The target is human Neuralized-like protein 4 (NEURL4).

Target sequence: TLEFLENHGKNILLSNGNRTATRVASYNQGIVVINQPLVPQLLVQVRIDFLNRQWTSSLVLGVITCAPERLNFPASACALKRAAWLLRGRGVFHNGLKICEKFGPNLDTCPEGTILGLRLDSSGGLHLHVNGVDQGVAVPDVPQPCHALVDLYGQCEQVTIVNP

Starting binder: SDALRLFIEARRIIEEGGDPEEALKKAKEAFELFIKEGNLEFAALTAVVIVRLLKKLGKDPEEIKKWIEIAIELAEKAGNKLLVRIARKLEKE

Folding the sequences together gives this model.
């Protein structure tokens, strides 16, 4: 069963059988990681449950390829300098460096109720799904094993893992 | 869960500038369900929301004090230092 790991950002509370993550303070310290590595048959989906529009930036979505159970998370996902591929706004980032200016939709404008999905294809390409629609390959060859990561940053205060 | 859904609904009303009496009703319902489930962390967090709503509505200072004490007690029982800090900040607001 897909759940968020107990190792998470300091401002996160887990609920709903560890399938819901809520950021309860500040604008950061909101990194959560899915407990199972991505495999080609697995679509990991989260629904945006609650946004606080006082902030301009929103959640970051992506993968990490290092072991997540004992990883010391930084205040934000974009500060990860190793083993990270991230979607932020419209950009794609690898280890803190922007590698693509524009990929899919702007994550900073996704409304409450949006379902965001991540999966690997058979070639190791990382796909973003938005409300069930495949946005294409964001990262062409992600090392495995990797785990899906969500940073409940800024606007995004709650997400829930949902089944496809 | 019903508790989490009610909690989210109350927060949405607050964020959208809706009727704080409606938000308070939903928050109190969520609180009761979180207590019933033994979810001390979310019960404490919900009590914080209730305090802020009671202050906004200009409710009885004694009721507000009681809910602040509830929030602190639940946060301490949960052993969650972040929630204790959040709840104790209510005494200064």
């Amino acid at each position: 069963t897909l759940e968020f790991l107990e190792n998470h950002g300091k401002n996160i509370l887990l609920s709903n059988g560890n399938r819901t993550a809520t950021r309860v303070a500040s604008y950061n310290q909101g990194i959560v990681v899915i407990n199972q590595p991505l495999v080609p048959q697995l679509l990991v989906q989260v629904r945006i449950d609650f946004l606080n529009r006082q902030w301009t930036s929103s959640l970051v979505l992506g993968v990490i390829t290092c072991a997540p159970e004992r990883l010391n998370f930084p205040a934000s996902a974009c500060a990860l300098k190793r083993a990270a591929w991230l979607l932020r706004g419209r950009g794609v980032f690898h280890n803190g460096l922007k590698i693509c200016e524009k990929f899919g939709p702007n994550l900073d404008t996704c409304p409450e109720g949006t379902i965001l999905g991540l999966r690997l294809d058979s070639s190791g390409g990382l796909h973003l799904h938005v409300n069930g629609v495949d946005q294409g390959v964001a990262v062409p060859d992600v090392p495995q094993p990797c785990h899906a990561l969500v940073d409940l940053y800024g606007q995004c205060e709650q997400v829930t893992i949902v089944n496809p | 869960s019903d508790a989490l859904r009610l909690f989210i609904e109350a927060r949405r009303i607050i964020e959208e500038g809706g009727d704080p009496e409606e938000a308070l009703k939903k928050a109190k319902e969520a609180f009761e369900l979180f207590i019933k489930e033994g979810n001390l962390e979310f019960a404490a967090l919900t009590a914080v929301v209730i305090v802020r709503l009671l202050k906004k509505l200009g409710k009885d200072p004694e009721e507000i004090k009681k809910w602040i004490e509830i929030a602190i007690e639940l946060a301490e029982k949960a052993g969650n230092k972040l929630l204790v800090r959040i709840a104790r900040k209510l005494e200064k607001e």

All structures and binding effects described here are computed estimates, which only experiments could confirm.

What does L4Y/R11Y/R12N do to the binder's first helix, where L4 rests on target T20, R11 meets target F50 and E157, and R12 engages target D49 and E112? The design ranks lower than the start, which remains the incumbent, or best so far. It cannot be placed reliably on the target, perhaps because both arginine salt bridges are removed.

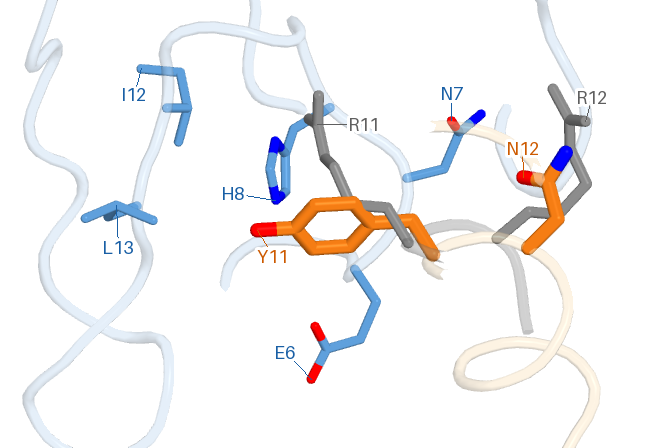
R11Y/R12N near target E6, N7, H8, I12 and L13, with the old binder overlaid on the new pose (old side chains gray, new orange, target blue). Only one of the repeated predictions is pictured each time, with dashes for its possible hydrogen bonds; the text goes by what most predictions agree on, which may be fewer bonds.

How does I8F/L45Y/R52E fare, given that binder I8 touches target Q158, L45 touches target V24, and R52 has no lasting partner? It brings a predicted gain and becomes the incumbent. In a different pose, F8 lies against target T22, F50 and E157, Y45 spans target L13 and V24, and E52 stays unengaged. The larger rings plausibly cover more surface, though no substitution can be credited alone.

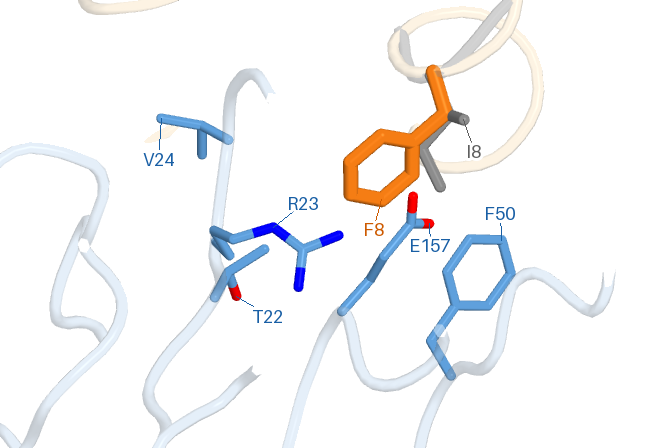
I8F near target T22, R23, V24, F50 and E157, with the old binder overlaid on the new pose.

Binder Y45 now covers target L13 and V24, while V49 makes no regular contact, so what follows from Y45F/V49L? Predicted affinity falls. F45 keeps both partners and L49 finds none, leaving the loss unexplained by contacts.

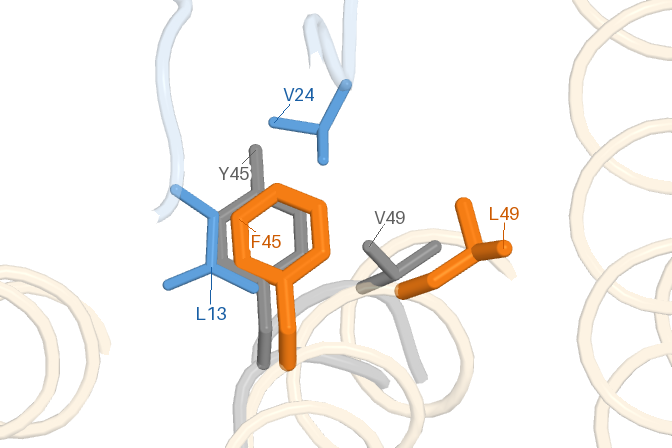
Y45F/V49L with target L13 and V24.

What if the same ring over target L13 and V24 changes alongside an unengaged residue of binder helix 5, in Y45F/I86L? The ranking is about level, and the incumbent stays. F45 holds its partners and L86 gains none, while binder R11 reaches target V24 and A25 and nears the like-charged R23. The tyrosine hydroxyl seems dispensable in this combination.

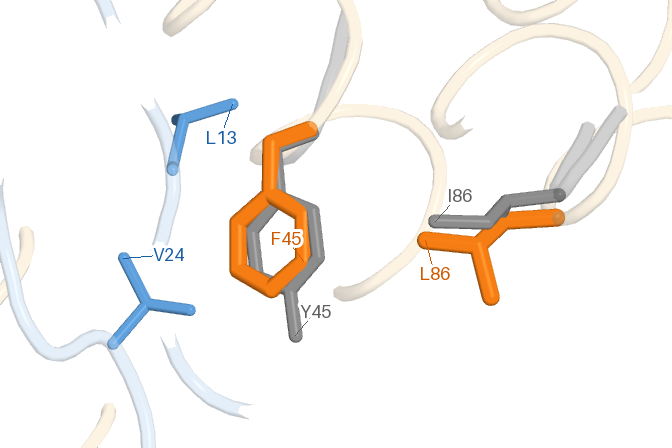
Y45F/I86L with target L13 and V24.

Where does E15Q/Y45F land, altering that ring again along with binder E15, which hydrogen-bonds to the backbone of target S26? It comes out behind in the prediction. The pose shifts: Q15 meets target F50, N52 and the L51 backbone, while F45 retains only target V24. Binder F7 and R11 lose their hold on target V24, which may outweigh the new contacts.

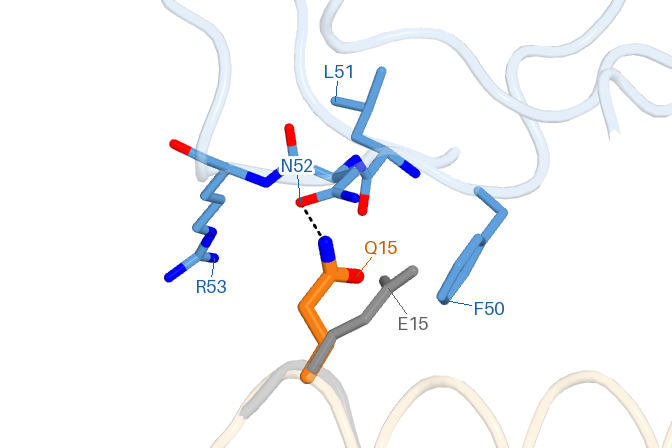
E15Q near target F50, L51, N52 and R53, with the old binder overlaid on the new pose.

Does R5Y matter, when binder R5 has no consistent target partner? It underperforms in silico. Y5 only grazes target F50, and binder R12 loses its salt bridge to target E157, probably a poor exchange.

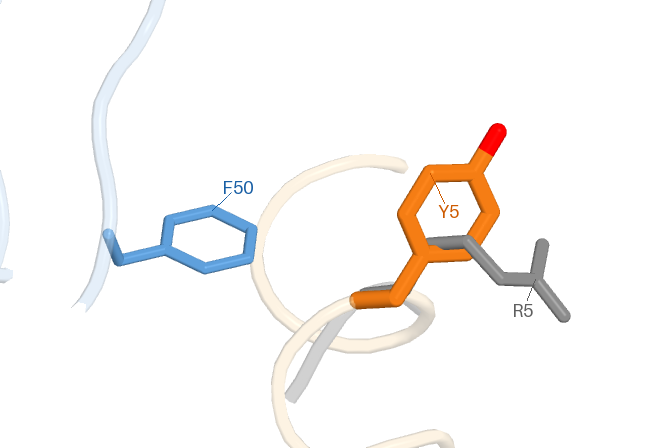
R5Y with target F50.

What about F42M, at a helix 3 position that sits against target L13, T22 and V24? Predicted affinity rises, and M42 joins the incumbent. It touches the same residues, so the contacts offer no explanation, although a flexible methionine might settle more easily here.

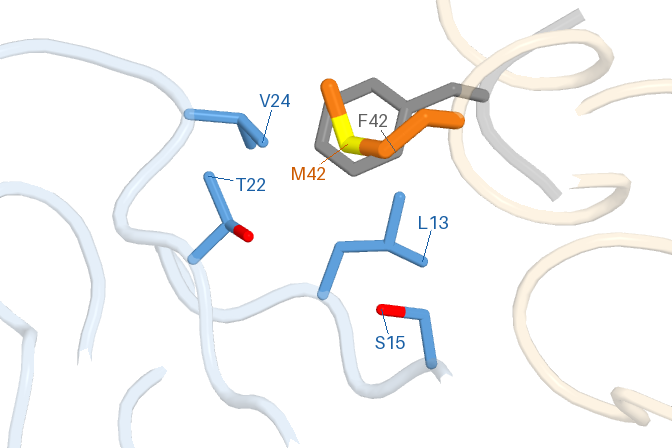
F42M with target L13, S15, T22 and V24.

How does N39D/M42F/Y45F compare, changing a binder loop residue that brushes target S15 and the pair covering target L13, T22 and V24? The predicted loss is large. D39 has no stable contact, F42 keeps methionine's partners, and F45 lets go of target L13. Undoing the previous gain probably contributes, but the effects cannot be separated.

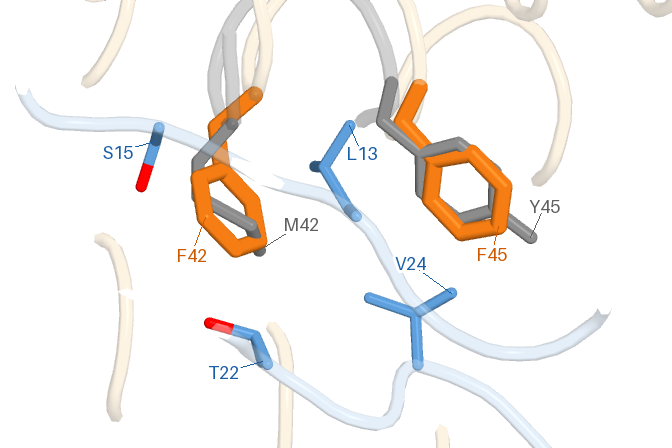
M42F/Y45F with target L13, S15, T22 and V24.

And L4Y/M42F/Y45F, which changes that same pair together with binder L4, a neighbor of target F50? This ranks slightly lower than the incumbent. Y4 hydrogen-bonds to target S15 and lies along target F50 and Q158, F42 adds target S15, and F45 keeps both partners. The wider reach of Y4 may partly offset costs in helix 3.

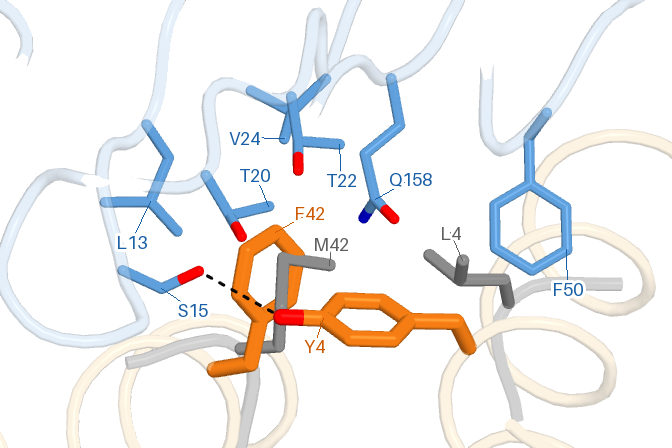
L4Y/M42F with target L13, S15, T20, T22, V24, F50 and Q158.

What happens when L4F alone replaces the leucine against target F50? A slight predicted gain makes this the incumbent. F4 reaches target T22 as well as F50. The benefit may be small because other contacts lapse: binder E15 with target S26, E41 with target S15, and M42 with target T22.

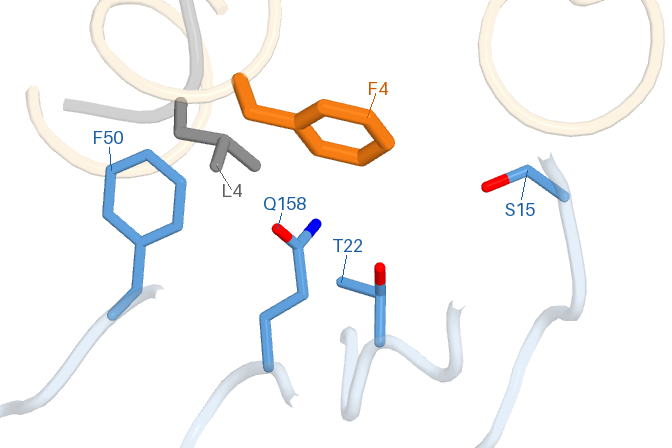
L4F with target S15, T22, F50 and Q158.

With binder F4 on target T22 and F50, and R5 now also on target F50, what does F4L/R5W do? Predicted affinity drops. L4 and W5 both touch target F50, but neither reaches target T22, which binder F8 also loses. Reduced coverage there could be responsible.

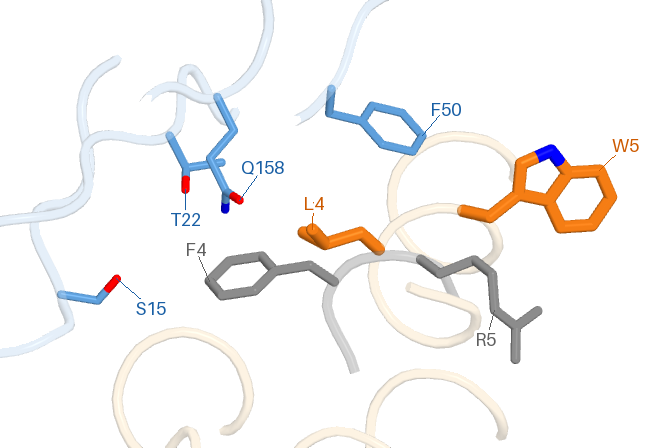
F4L/R5W with target S15, T22, F50 and Q158.

How does F4L/M42F/Y45L turn out, changing the ring on target T22 and F50 plus both binder residues over target L13 and V24? It ranks far lower, and no dependable pose emerges. Leucine may be too small at binder positions 4 and 45, though there are no reliable contacts to check this against.

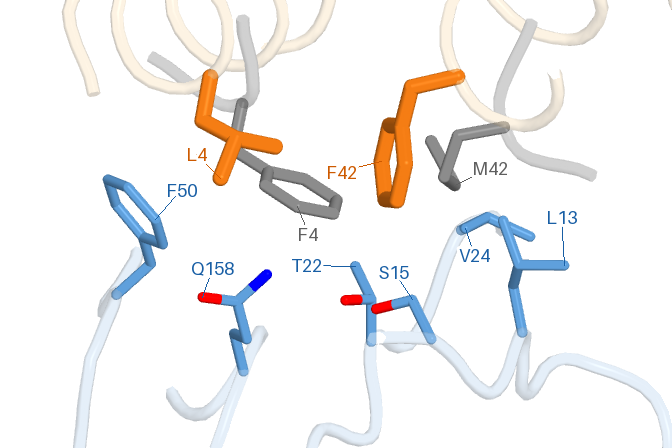
F4L/M42F with target L13, S15, T22, V24, F50 and Q158.

Does the charge reversal R85E register, at a helix 5 position without a regular target partner? The prediction hardly moves, and the incumbent keeps R85. Binder F4 picks up target Q158, but E85 remains out of contact, presumably why its charge matters little.

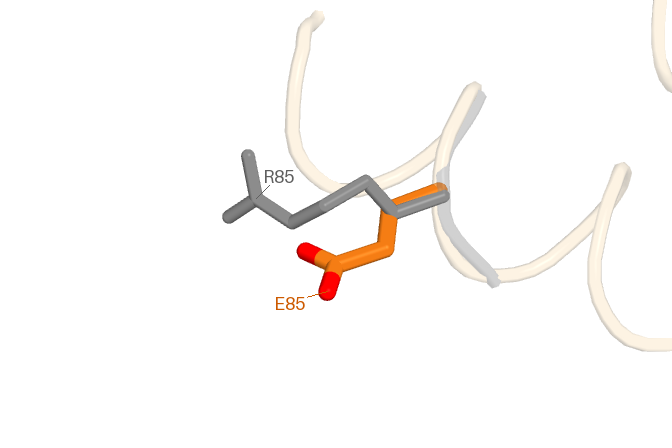
R85E, with no target residue near enough to draw.

What comes of E41N/M42F/L82W, where binder E41 skims target L13 and L14, M42 covers target L13 and V24, and L82 just reaches target K10? It outperforms the incumbent in silico and replaces it. N41 rests on target L13 and hydrogen-bonds to the L14 backbone, F42 spans target L13, S15, T22 and V24, and W82 brushes target L13. Helix 1 gives up some contact with target T22 and V24. Since methionine earlier beat phenylalanine at binder position 42, the preference may depend on its neighbors, or the other substitutions may compensate.

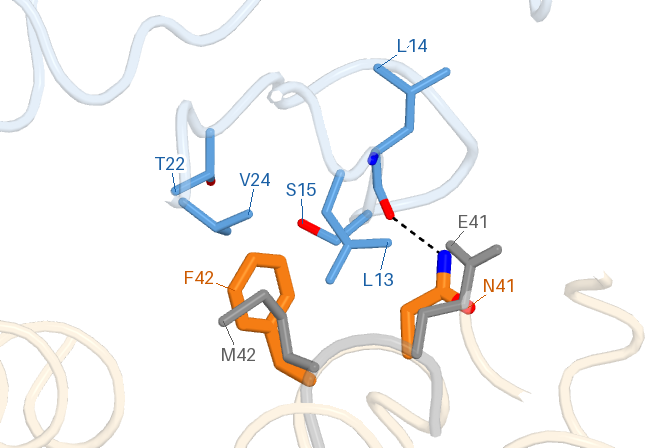
E41N/M42F with target L13, L14, S15, T22 and V24.

What is the effect of F8M, swapping the ring against target T22, F50 and E157 for a flexible chain? Predicted affinity falls sharply. M8 keeps target F50 and E157 but misses T22, and binder Y45 loses a hydrogen bond to the target V24 backbone. This lone substitution suggests that the ring both fills its site and steadies the wider interface.

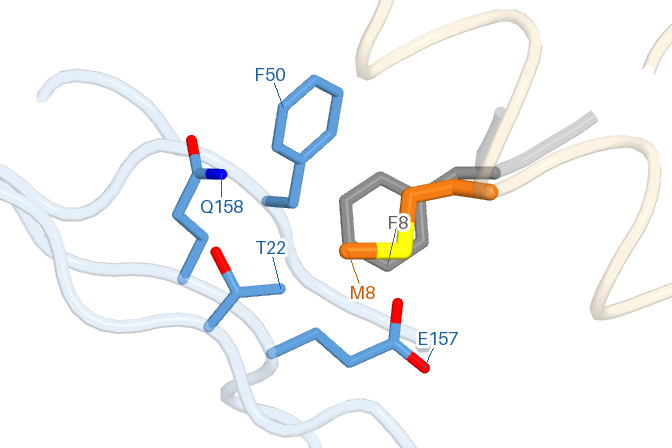
F8M with target T22, F50, E157 and Q158.

How about K81R, which preserves the charge of a helix 5 residue with no persistent target contact? It comes out roughly even and is not adopted. R81 is likewise unengaged, which probably explains the tie; elsewhere, binder F4 gains target Q158 and Y45 loses its hydrogen bond to target V24.

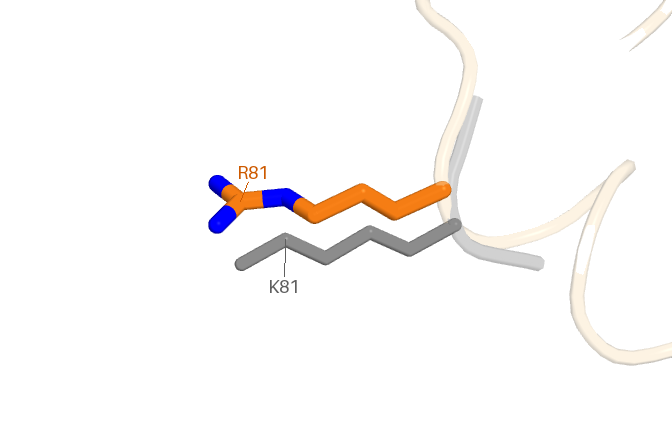
K81R, with no target residue near enough to draw.

The best design overall carries L4F/I8F/E41N/L45Y/R52E/L82W. It ranks far higher than the start, with a confidently predicted interface.

Final binder: SDAFRLFFEARRIIEEGGDPEEALKKAKEAFELFIKEGNLNFAAYTAVVIVELLKKLGKDPEEIKKWIEIAIELAEKAGNKWLVRIARKLEKE

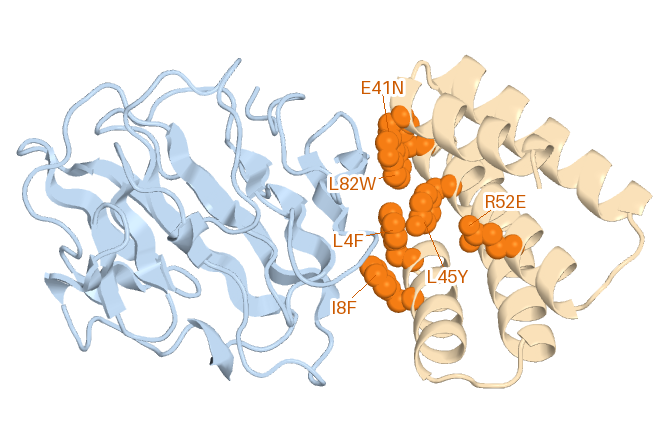
The final complex, with the target pale blue, the binder pale orange, and side chains that differ from the start as orange spheres.

The predictions favor aromatic coverage of two neighboring target patches. Around target T22 and F50, they prefer phenylalanine at binder position 8, strongly so over methionine, and slightly prefer it to leucine at position 4. Over target L13 and V24, they favor tyrosine at binder position 45 and methionine or phenylalanine at 42, with binder L83 also on target L13. Polar contacts complete the modelled interface: binder R11 and R12 form salt bridges with target E157, while binder R11, N41 and Y45 hydrogen-bond to the target backbone. Support for these polar residues is less direct, since none is varied alone.

The predictions argue against giving up binder F8, placing a large aromatic at position 5, or replacing R11 and R12 together. Combinations that remove Y45 never come out ahead, and changes at binder positions 81 and 85 offer little predicted benefit.